The target is a LytR/AlgR family response regulator transcription factor from Listeria.

Target sequence: MKIGICDDEAPARKLLKNALTEYSIVNKLNFSLTEFSTADELLQQLQGFDILFLDIDLEESRNGIDLGKHIWNVNKEIKIIYVTSYDSFHIAALSLHAFGYLEKPFNKSDLFTILSDAIQYLRTKIDFSVEHLFEIENVKTKFQIDSIVYFEYIQRNVIIHTTDGKDHVILKAKISDIYEQMKAYGFEVSHKSFIVNLNKVKKIKGYNIYTETTIIPLSQKYSKNFRTAFNLNLSINIIQN

Starting binder: MSREEELERLERFFRALLRVFGEIIRRIAYLMRQGDTKETRREIRYQPYALRSVLRLMKKVLMKIAALRNQ

This is the structural model for those sequences.
Amino acid sequence: MKIGICDDEAPARKLLKNALTEYSIVNKLNFSLTEFSTADELLQQLQGFDILFLDIDLEESRNGIDLGKHIWNVNKEIKIIYVTSYDSFHIAALSLHAFGYLEKPFNKSDLFTILSDAIQYLRTKIDFSVEHLFEIENVKTKFQIDSIVYFEYIQRNVIIHTTDGKDHVILKAKISDIYEQMKAYGFEVSHKSFIVNLNKVKKIKGYNIYTETTIIPLSQKYSKNFRTAFNLNLSINIIQN
Amino acid sequence: MSREEELERLERFFRALLRVFGEIIRRIAYLMRQGDTKETRREIRYQPYALRSVLRLMKKVLMKIAALRNQ
Repeated sequence: MKIGICDDEAPARKLLKNALTEYSIVNKLNFSLTEFSTADELLQQLQGFDILFLDIDLEESRNGIDLGKHIWNVNKEIKIIYVTSYDSFHIAALSLHAFGYLEKPFNKSDLFTILSDAIQYLRTKIDFSVEHLFEIENVKTKFQIDSIVYFEYIQRNVIIHTTDGKDHVILKAKISDIYEQMKAYGFEVSHKSFIVNLNKVKKIKGYNIYTETTIIPLSQKYSKNFRTAFNLNLSINIIQN
Repeated sequence: MSREEELERLERFFRALLRVFGEIIRRIAYLMRQGDTKETRREIRYQPYALRSVLRLMKKVLMKIAALRNQ
């Protein structure tokens, strides 16, 4: 995990760096910590940061919130935590794209809460980038979980239906074996021949499952379990983001 | 900084936080109306964390304002 600290006041940077180092040791985490004293230094080395602690009051009265807005426009994956004193002249420029806010001076409890929240959020994002291997025409092929809409059993084979509309065939496969591999990734059985990515379901109406691109059958046998899994999936996604 | 100046700055700070809180709430409502896309899921997922951070800081600012008004 790469964490940046941008503050023109060296004592403040060192206090924050020391607290982050303590957190990493106690929680057995690996942080790559980089300090910046100016906005220009940060902007030249912006790549690869997961979290950025950004002082609102930078050198020469520069507005750190305007810098944070610029960074968000360039890379929305960086989670910005603004660090501010209560007497900042730049407070009127606060915006909604921040992940959090930390006062100066901070206490460790507040810092560790925000940091724990950011780590939890980043773990959820990583889960969406998970890949799985299937053998397609005797070649092991990687699929992003988020690219798979549903699996369909046809004539002793299983077809992978992806978001780009391309079909991929797993030869001589059982639907039950695919389900055992995929259930941990938020897939559920809708029909004896169908396994659906719950994250791709828009609505269920009667015995029809609506995705962005197609309608998938829901059988009476699987209906109760599938609806329960879908409702739980909605609740988890709202809580976790 | 005088006590009165510090109080004025804390009150501005609180009002800015309150505005951001309202903007986050309205943004969540807007995203829920847009449907479930990769982009809306990304933004909705961090909003509860941002809300918690704003509320925590608003509480601290209110406590400081109350302390200054009591002397």

All structures and outcomes here are computed predictions, with none tested experimentally.

## Candidate 1

As far as binding goes, editing arginine 45 to histidine and tyrosine 46 to alanine in the binder's helix 2 was predicted to be neutral. Both positions still touched target Tyr121. In a shifted pose, His45 reached target Ile126 and Phe128, perhaps offsetting Ala46's loss of target Phe99. The starting binder remained the parent, the design on which further edits were made.

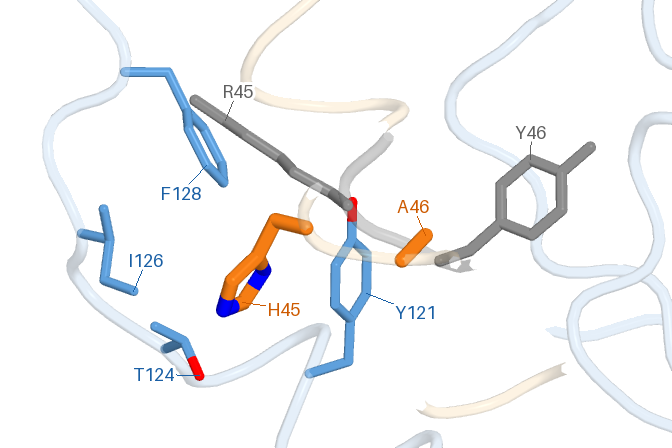
Arginine 45 to histidine and tyrosine 46 to alanine near target Tyr121, with old side chains gray, new ones orange and target residues blue. These views use one predicted model apiece and draw its polar contacts as dashes; a bond that most other predictions lack is treated as absent in the text.

## Candidate 2

Predicted binding verdict for isoleucine 44 to leucine, serine 53 to histidine and lysine 60 to glutamine in helix 2: worsened. His53 hydrogen-bonded to target Asp117 instead of the Tyr101 backbone, and Leu44 made no lasting contact. Uncharged Gln60 gave up salt bridges to target Glu103 and Asp110, a plausible cost.

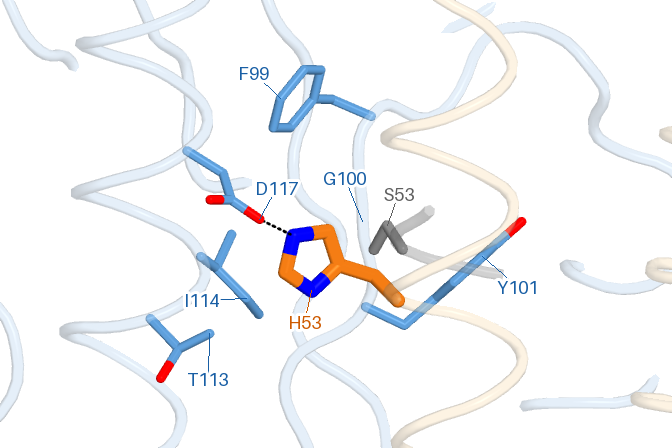
Serine 53 to histidine near target Tyr101 and Asp117.

## Candidate 3

The helix 2 variant with glutamate 43 to valine, alanine 50 to tryptophan and lysine 60 to methionine was predicted to bind far less strongly. No reliable pose emerged. Tryptophan may have crowded target Ala98 and Phe99, and methionine could not replace lysine's salt bridges.

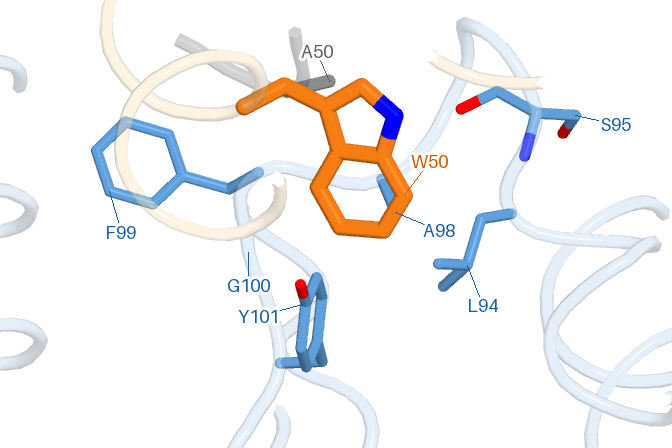
Alanine 50 to tryptophan near target Ala98 and Phe99.

## Candidate 4

For predicted binding, leucine 17 to methionine with serine 53 to proline was highly detrimental. The binder could not be placed with confidence. Proline may have distorted helix 2 where serine had met target Gly100 and Tyr101, though the helix 1 edit was not assessed separately.

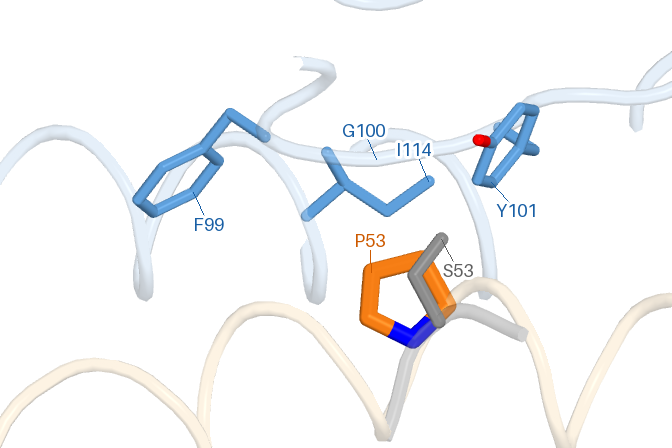
Serine 53 to proline, overlaid on the parent's pose near target Gly100.

## Candidate 5

Computed binding verdict for tyrosine 46 to asparagine and tyrosine 49 to leucine: greatly worsened. The pose was uncertain. Both helix 2 rings had rested against target Phe99 and Tyr121. Since candidate 1 tolerated alanine at 46, losing binder Tyr49, or both rings together, seemed the likelier cause.

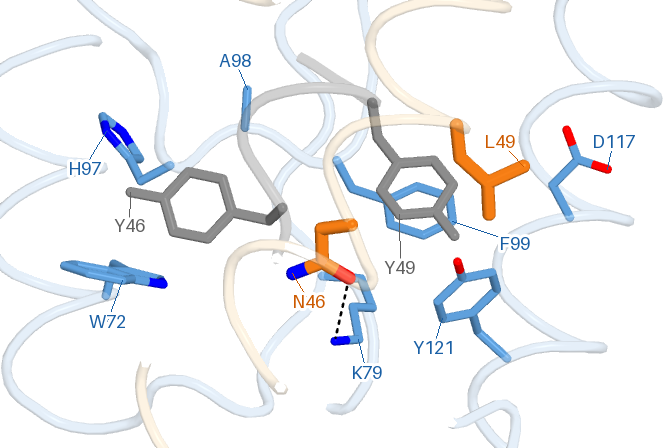
Tyrosine 46 to asparagine and tyrosine 49 to leucine near target Phe99 and Tyr121.

## Candidate 6

The variant with leucine 10 to methionine, aspartate 36 to glutamine and arginine 45 to valine was expected to bind about as strongly as the parent. Met10 preserved helix 1's hydrophobic contact with target Tyr86, while Gln36 in the loop only grazed the target. Val45 lay against target Tyr121, Ile126 and Phe128, suggesting that this position needed no charge.

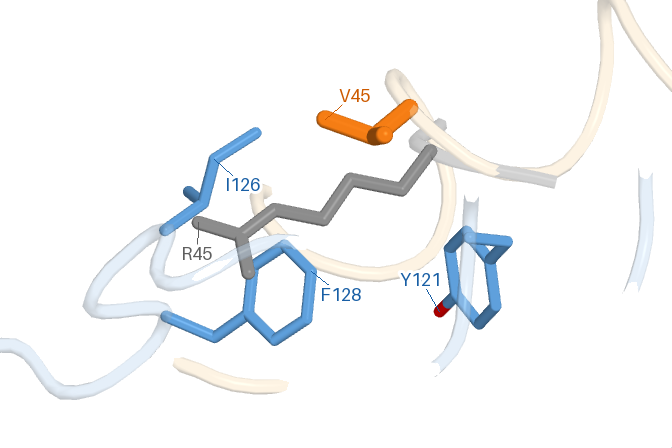
Arginine 45 to valine near target Tyr121, Ile126 and Phe128.

## Candidate 7

As far as modelled binding goes, arginine 9 to leucine with aspartate 36 to arginine was beneficial. Leu9 in helix 1 kept target Asp87 and added Tyr86, whose ring suits a nonpolar neighbour; Arg36 had no persistent partner. The pose shifted, bringing binder Glu6 into a hydrogen bond with target Tyr86. Neither edit was isolated, and both entered the new parent.

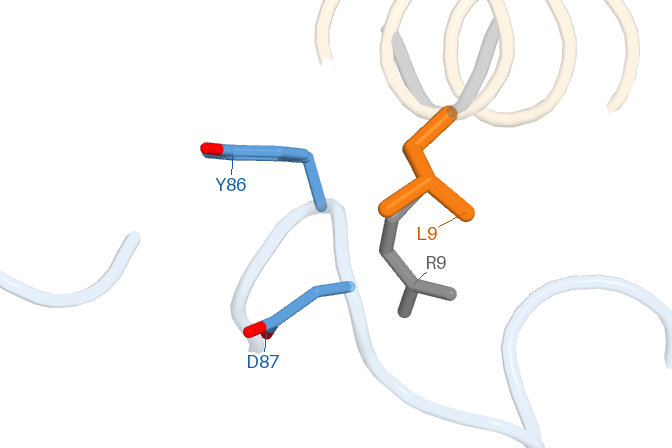
Arginine 9 to leucine near target Tyr86 and Asp87.

## Candidate 8

Predicted binding verdict for glutamate 6 to methionine, alanine 16 to isoleucine and lysine 64 to arginine: greatly worsened. Met6 left target Tyr86, and bulkier Ile16 moved from target Ile91 to Phe89, suggesting that helix 1 sat less well. Arg64 gained a hydrogen bond to target Tyr86, apparently too little to compensate.

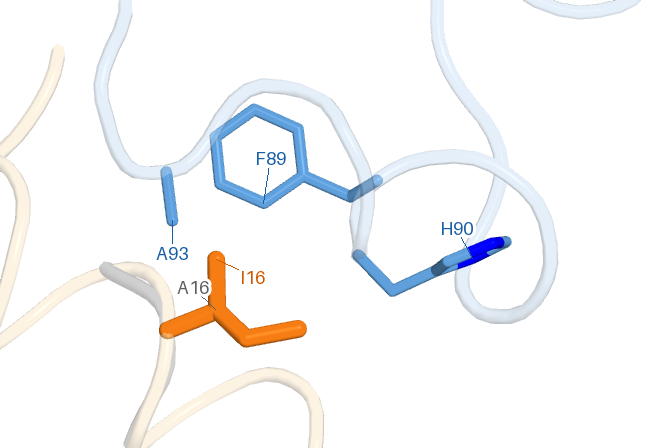
Alanine 16 to isoleucine near target Phe89.

## Candidate 9

The variant with phenylalanine 13 to glutamate, arginine 41 to glutamate and tyrosine 49 to glycine was predicted to bind far less strongly. It gave no dependable pose. Binder Phe13 had nestled among target Thr84, Tyr86 and Ile91, probably a poor site for a charge. Glycine removed another interface ring and may have loosened helix 2.

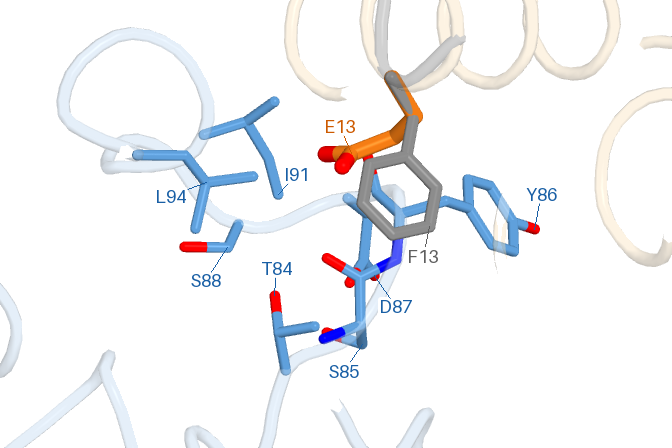
Phenylalanine 13 to glutamate, overlaid on the parent's pose near target Tyr86 and Ile91.

## Candidate 10

For computed binding, editing glutamate 6 to methionine, phenylalanine 13 to methionine and alanine 16 to serine in helix 1 was highly detrimental. Met6 again lost target Tyr86, while Met13 and Ser16 exchanged target Ile91 for Phe89. Binder Arg19 lost its hydrogen bonds to the target backbone, consistent with a displaced helix.

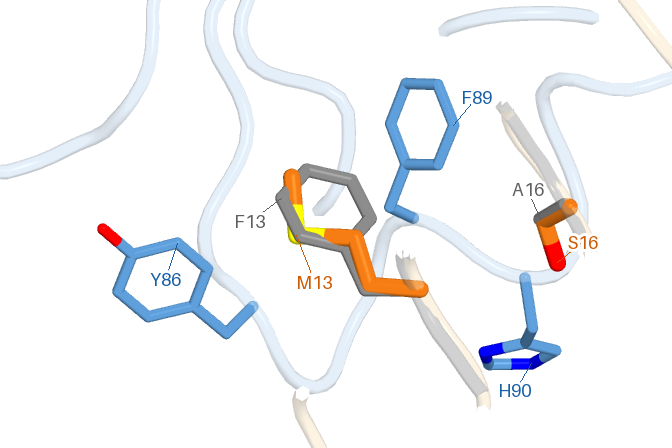
Phenylalanine 13 to methionine and alanine 16 to serine near target Tyr86 and Phe89.

## Candidate 11

Modelled binding verdict for arginine 19 to serine and arginine 45 to leucine: worsened. Arg19 had reached from helix 1 to hydrogen-bond with the backbone of target Ala92 and Leu94, a gap serine was probably too short to span. Leu45 traded contacts with target Tyr121, Thr124 and Lys125 for Ile126.

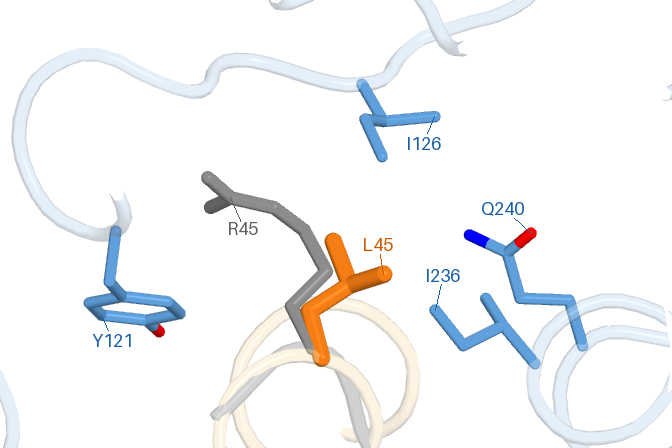
Arginine 45 to leucine near target Tyr121 and Ile126.

## Candidate 12

The helix 2 variant with arginine 41 to leucine, arginine 45 to leucine and proline 48 to serine was predicted to bind more strongly, and became the parent. Leu41 brushed target Ile126, Leu45 met target Tyr121 and Thr124, and binder Arg42 gained hydrogen bonds to target Tyr121. Ser48 made no lasting contact, but removing proline may have steadied the helix. Leu45's presence here pointed to Ser19 as candidate 11's likelier liability.

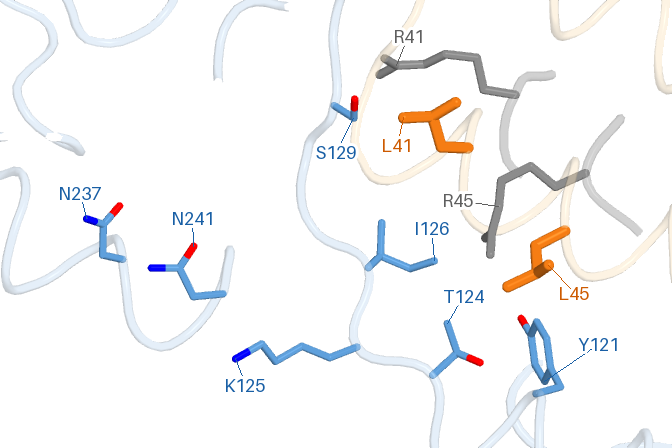
Arginines 41 and 45 to leucine near target Tyr121, Thr124 and Ile126.

## Candidate 13

As far as predicted binding goes, serine 53 to asparagine with lysine 64 to arginine in helix 2 was neutral. Asn53 hydrogen-bonded to the target backbone at Phe99 instead of Tyr101, and Arg64 kept the salt bridge to target Glu103. Both looked like even exchanges, and neither was kept.

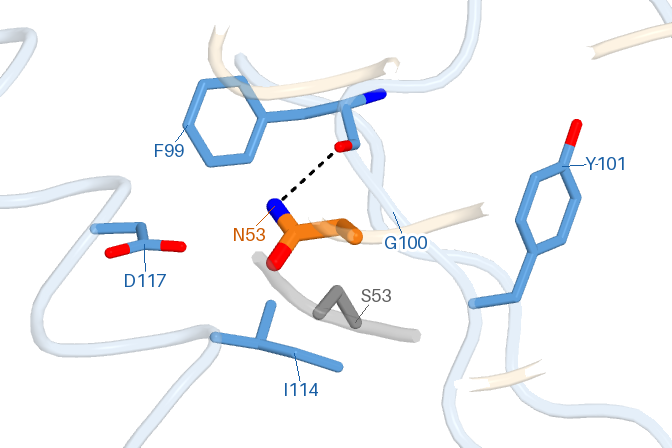
Serine 53 to asparagine near target Phe99 and Tyr101.

## Candidate 14

Computed binding verdict for tyrosine 30 to glutamate and lysine 38 to proline: steady, leaving the parent unchanged. Position 30 in helix 1 had no stable target partner either way. Pro38 kept target Phe128 and added Val130; it lay near the start of helix 2, where proline is often tolerated.

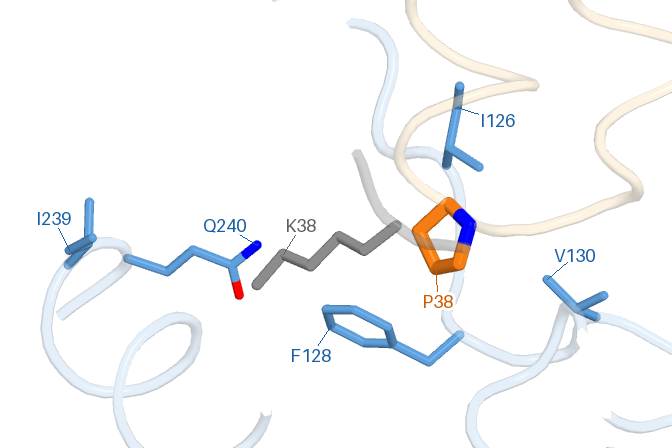
Lysine 38 to proline near target Phe128 and Val130.

## Candidate 15

The variant with leucine 10 to aspartate, phenylalanine 13 to tyrosine and leucine 45 to alanine was expected to bind far less strongly. Asp10 replaced packing against target Tyr86 with a hydrogen bond, Tyr13 lost target Thr84 and Ile91, and Ala45 left target Tyr121 and Thr124 for Phe128. Reduced hydrophobic contact along both helices was a plausible cause.

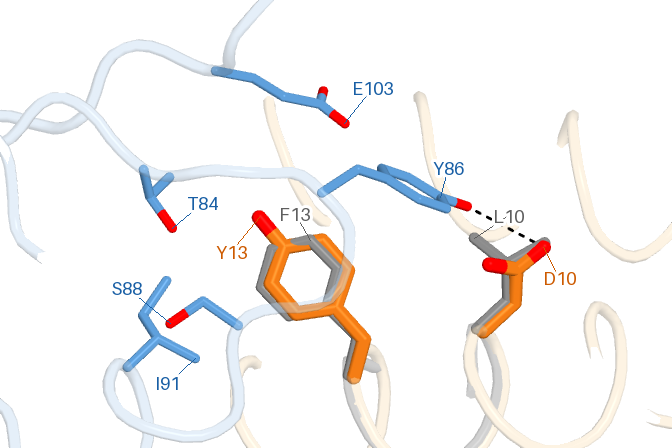
Leucine 10 to aspartate and phenylalanine 13 to tyrosine near target Tyr86 and Ile91.

## Candidate 16

For modelled binding, editing tyrosine 46 to phenylalanine, glutamine 47 to tyrosine and alanine 50 to serine in helix 2 was beneficial. Phe46 shed two hydrogen bonds to the target backbone but stayed against target Lys79, Ala98, Phe99 and Tyr121. Tyr47 settled onto target Leu96, which glutamine had only grazed, and small, polar Ser50 hydrogen-bonded to the backbone of target Ala98. Any of these may have helped, and all three passed into the parent.

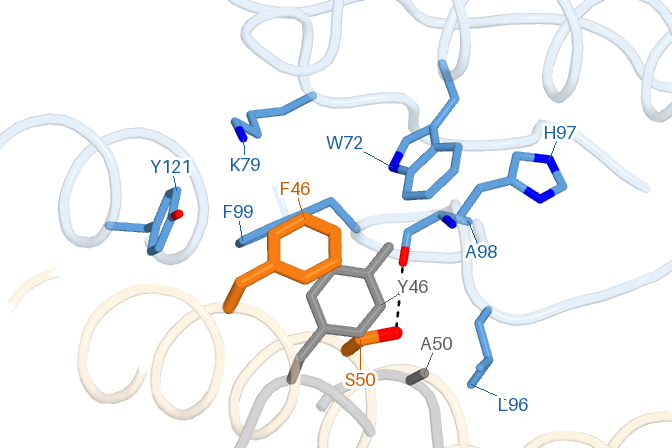
Tyrosine 46 to phenylalanine and alanine 50 to serine near target Ala98 and Phe99.

## Candidate 17

Predicted binding verdict for methionine 32 to lysine, lysine 38 to proline and lysine 64 to arginine: steady, so none was kept. Lys32 in helix 1 had no lasting contact, Pro38 only skimmed target Ile126 and Phe128, and Arg64 still paired with target Glu103. As in candidate 13, binder Glu6 lost its hydrogen bond to target Tyr86 without evident cost.

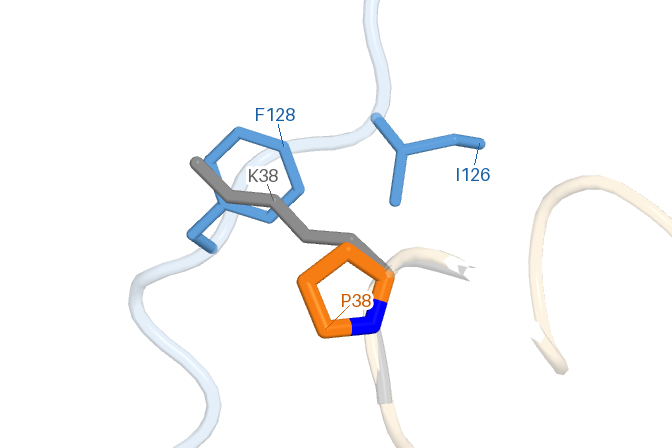
Lysine 38 to proline near target Ile126 and Phe128.

## Final design

Candidate 16, which also carried the edits of candidates 7 and 12, was best overall, with a confidently modelled interface and far better predicted binding than the start.

Final binder: MSREEELELLERFFRALLRVFGEIIRRIAYLMRQGRTKETLREILFYSYSLRSVLRLMKKVLMKIAALRNQ

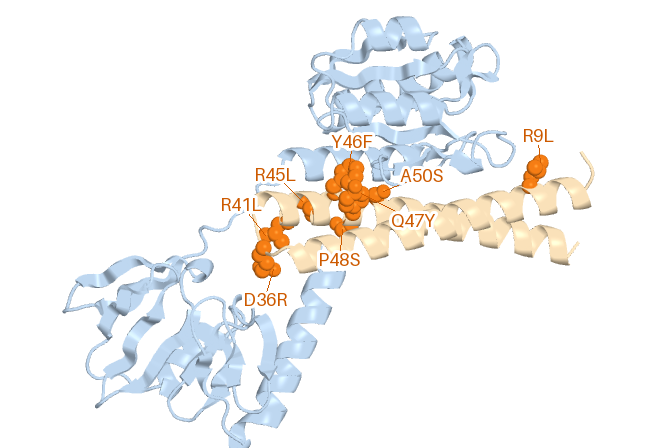
The final complex, with the target pale blue, the binder pale orange and changed side chains as orange spheres.

On binder helix 1, the predictions favored nonpolar residues at 9 and 10 against target Tyr86, phenylalanine at 13 and alanine at 16 against target Ile91, and arginine at 19 reaching the target backbone. Glutamate at 6 seemed safer than methionine, though its hydrogen bond appeared dispensable.

On helix 2, they favored aromatic rings at 46, 47 and 49 over target Leu96, Phe99 and Tyr121, small hydrogen-bonding residues at 50 and 53, and positive charges at 52, 60 and 64 facing target Asp117, Asp110 and Glu103. Leucines at 41 and 45 were favored together with serine at 48.

Because edits came in groups, the changes to avoid were inferred: added polarity at 10 or 13, a short residue at 19, loss of the ring at 49, bulk at 50, proline at 53 and loss of the charge at 60.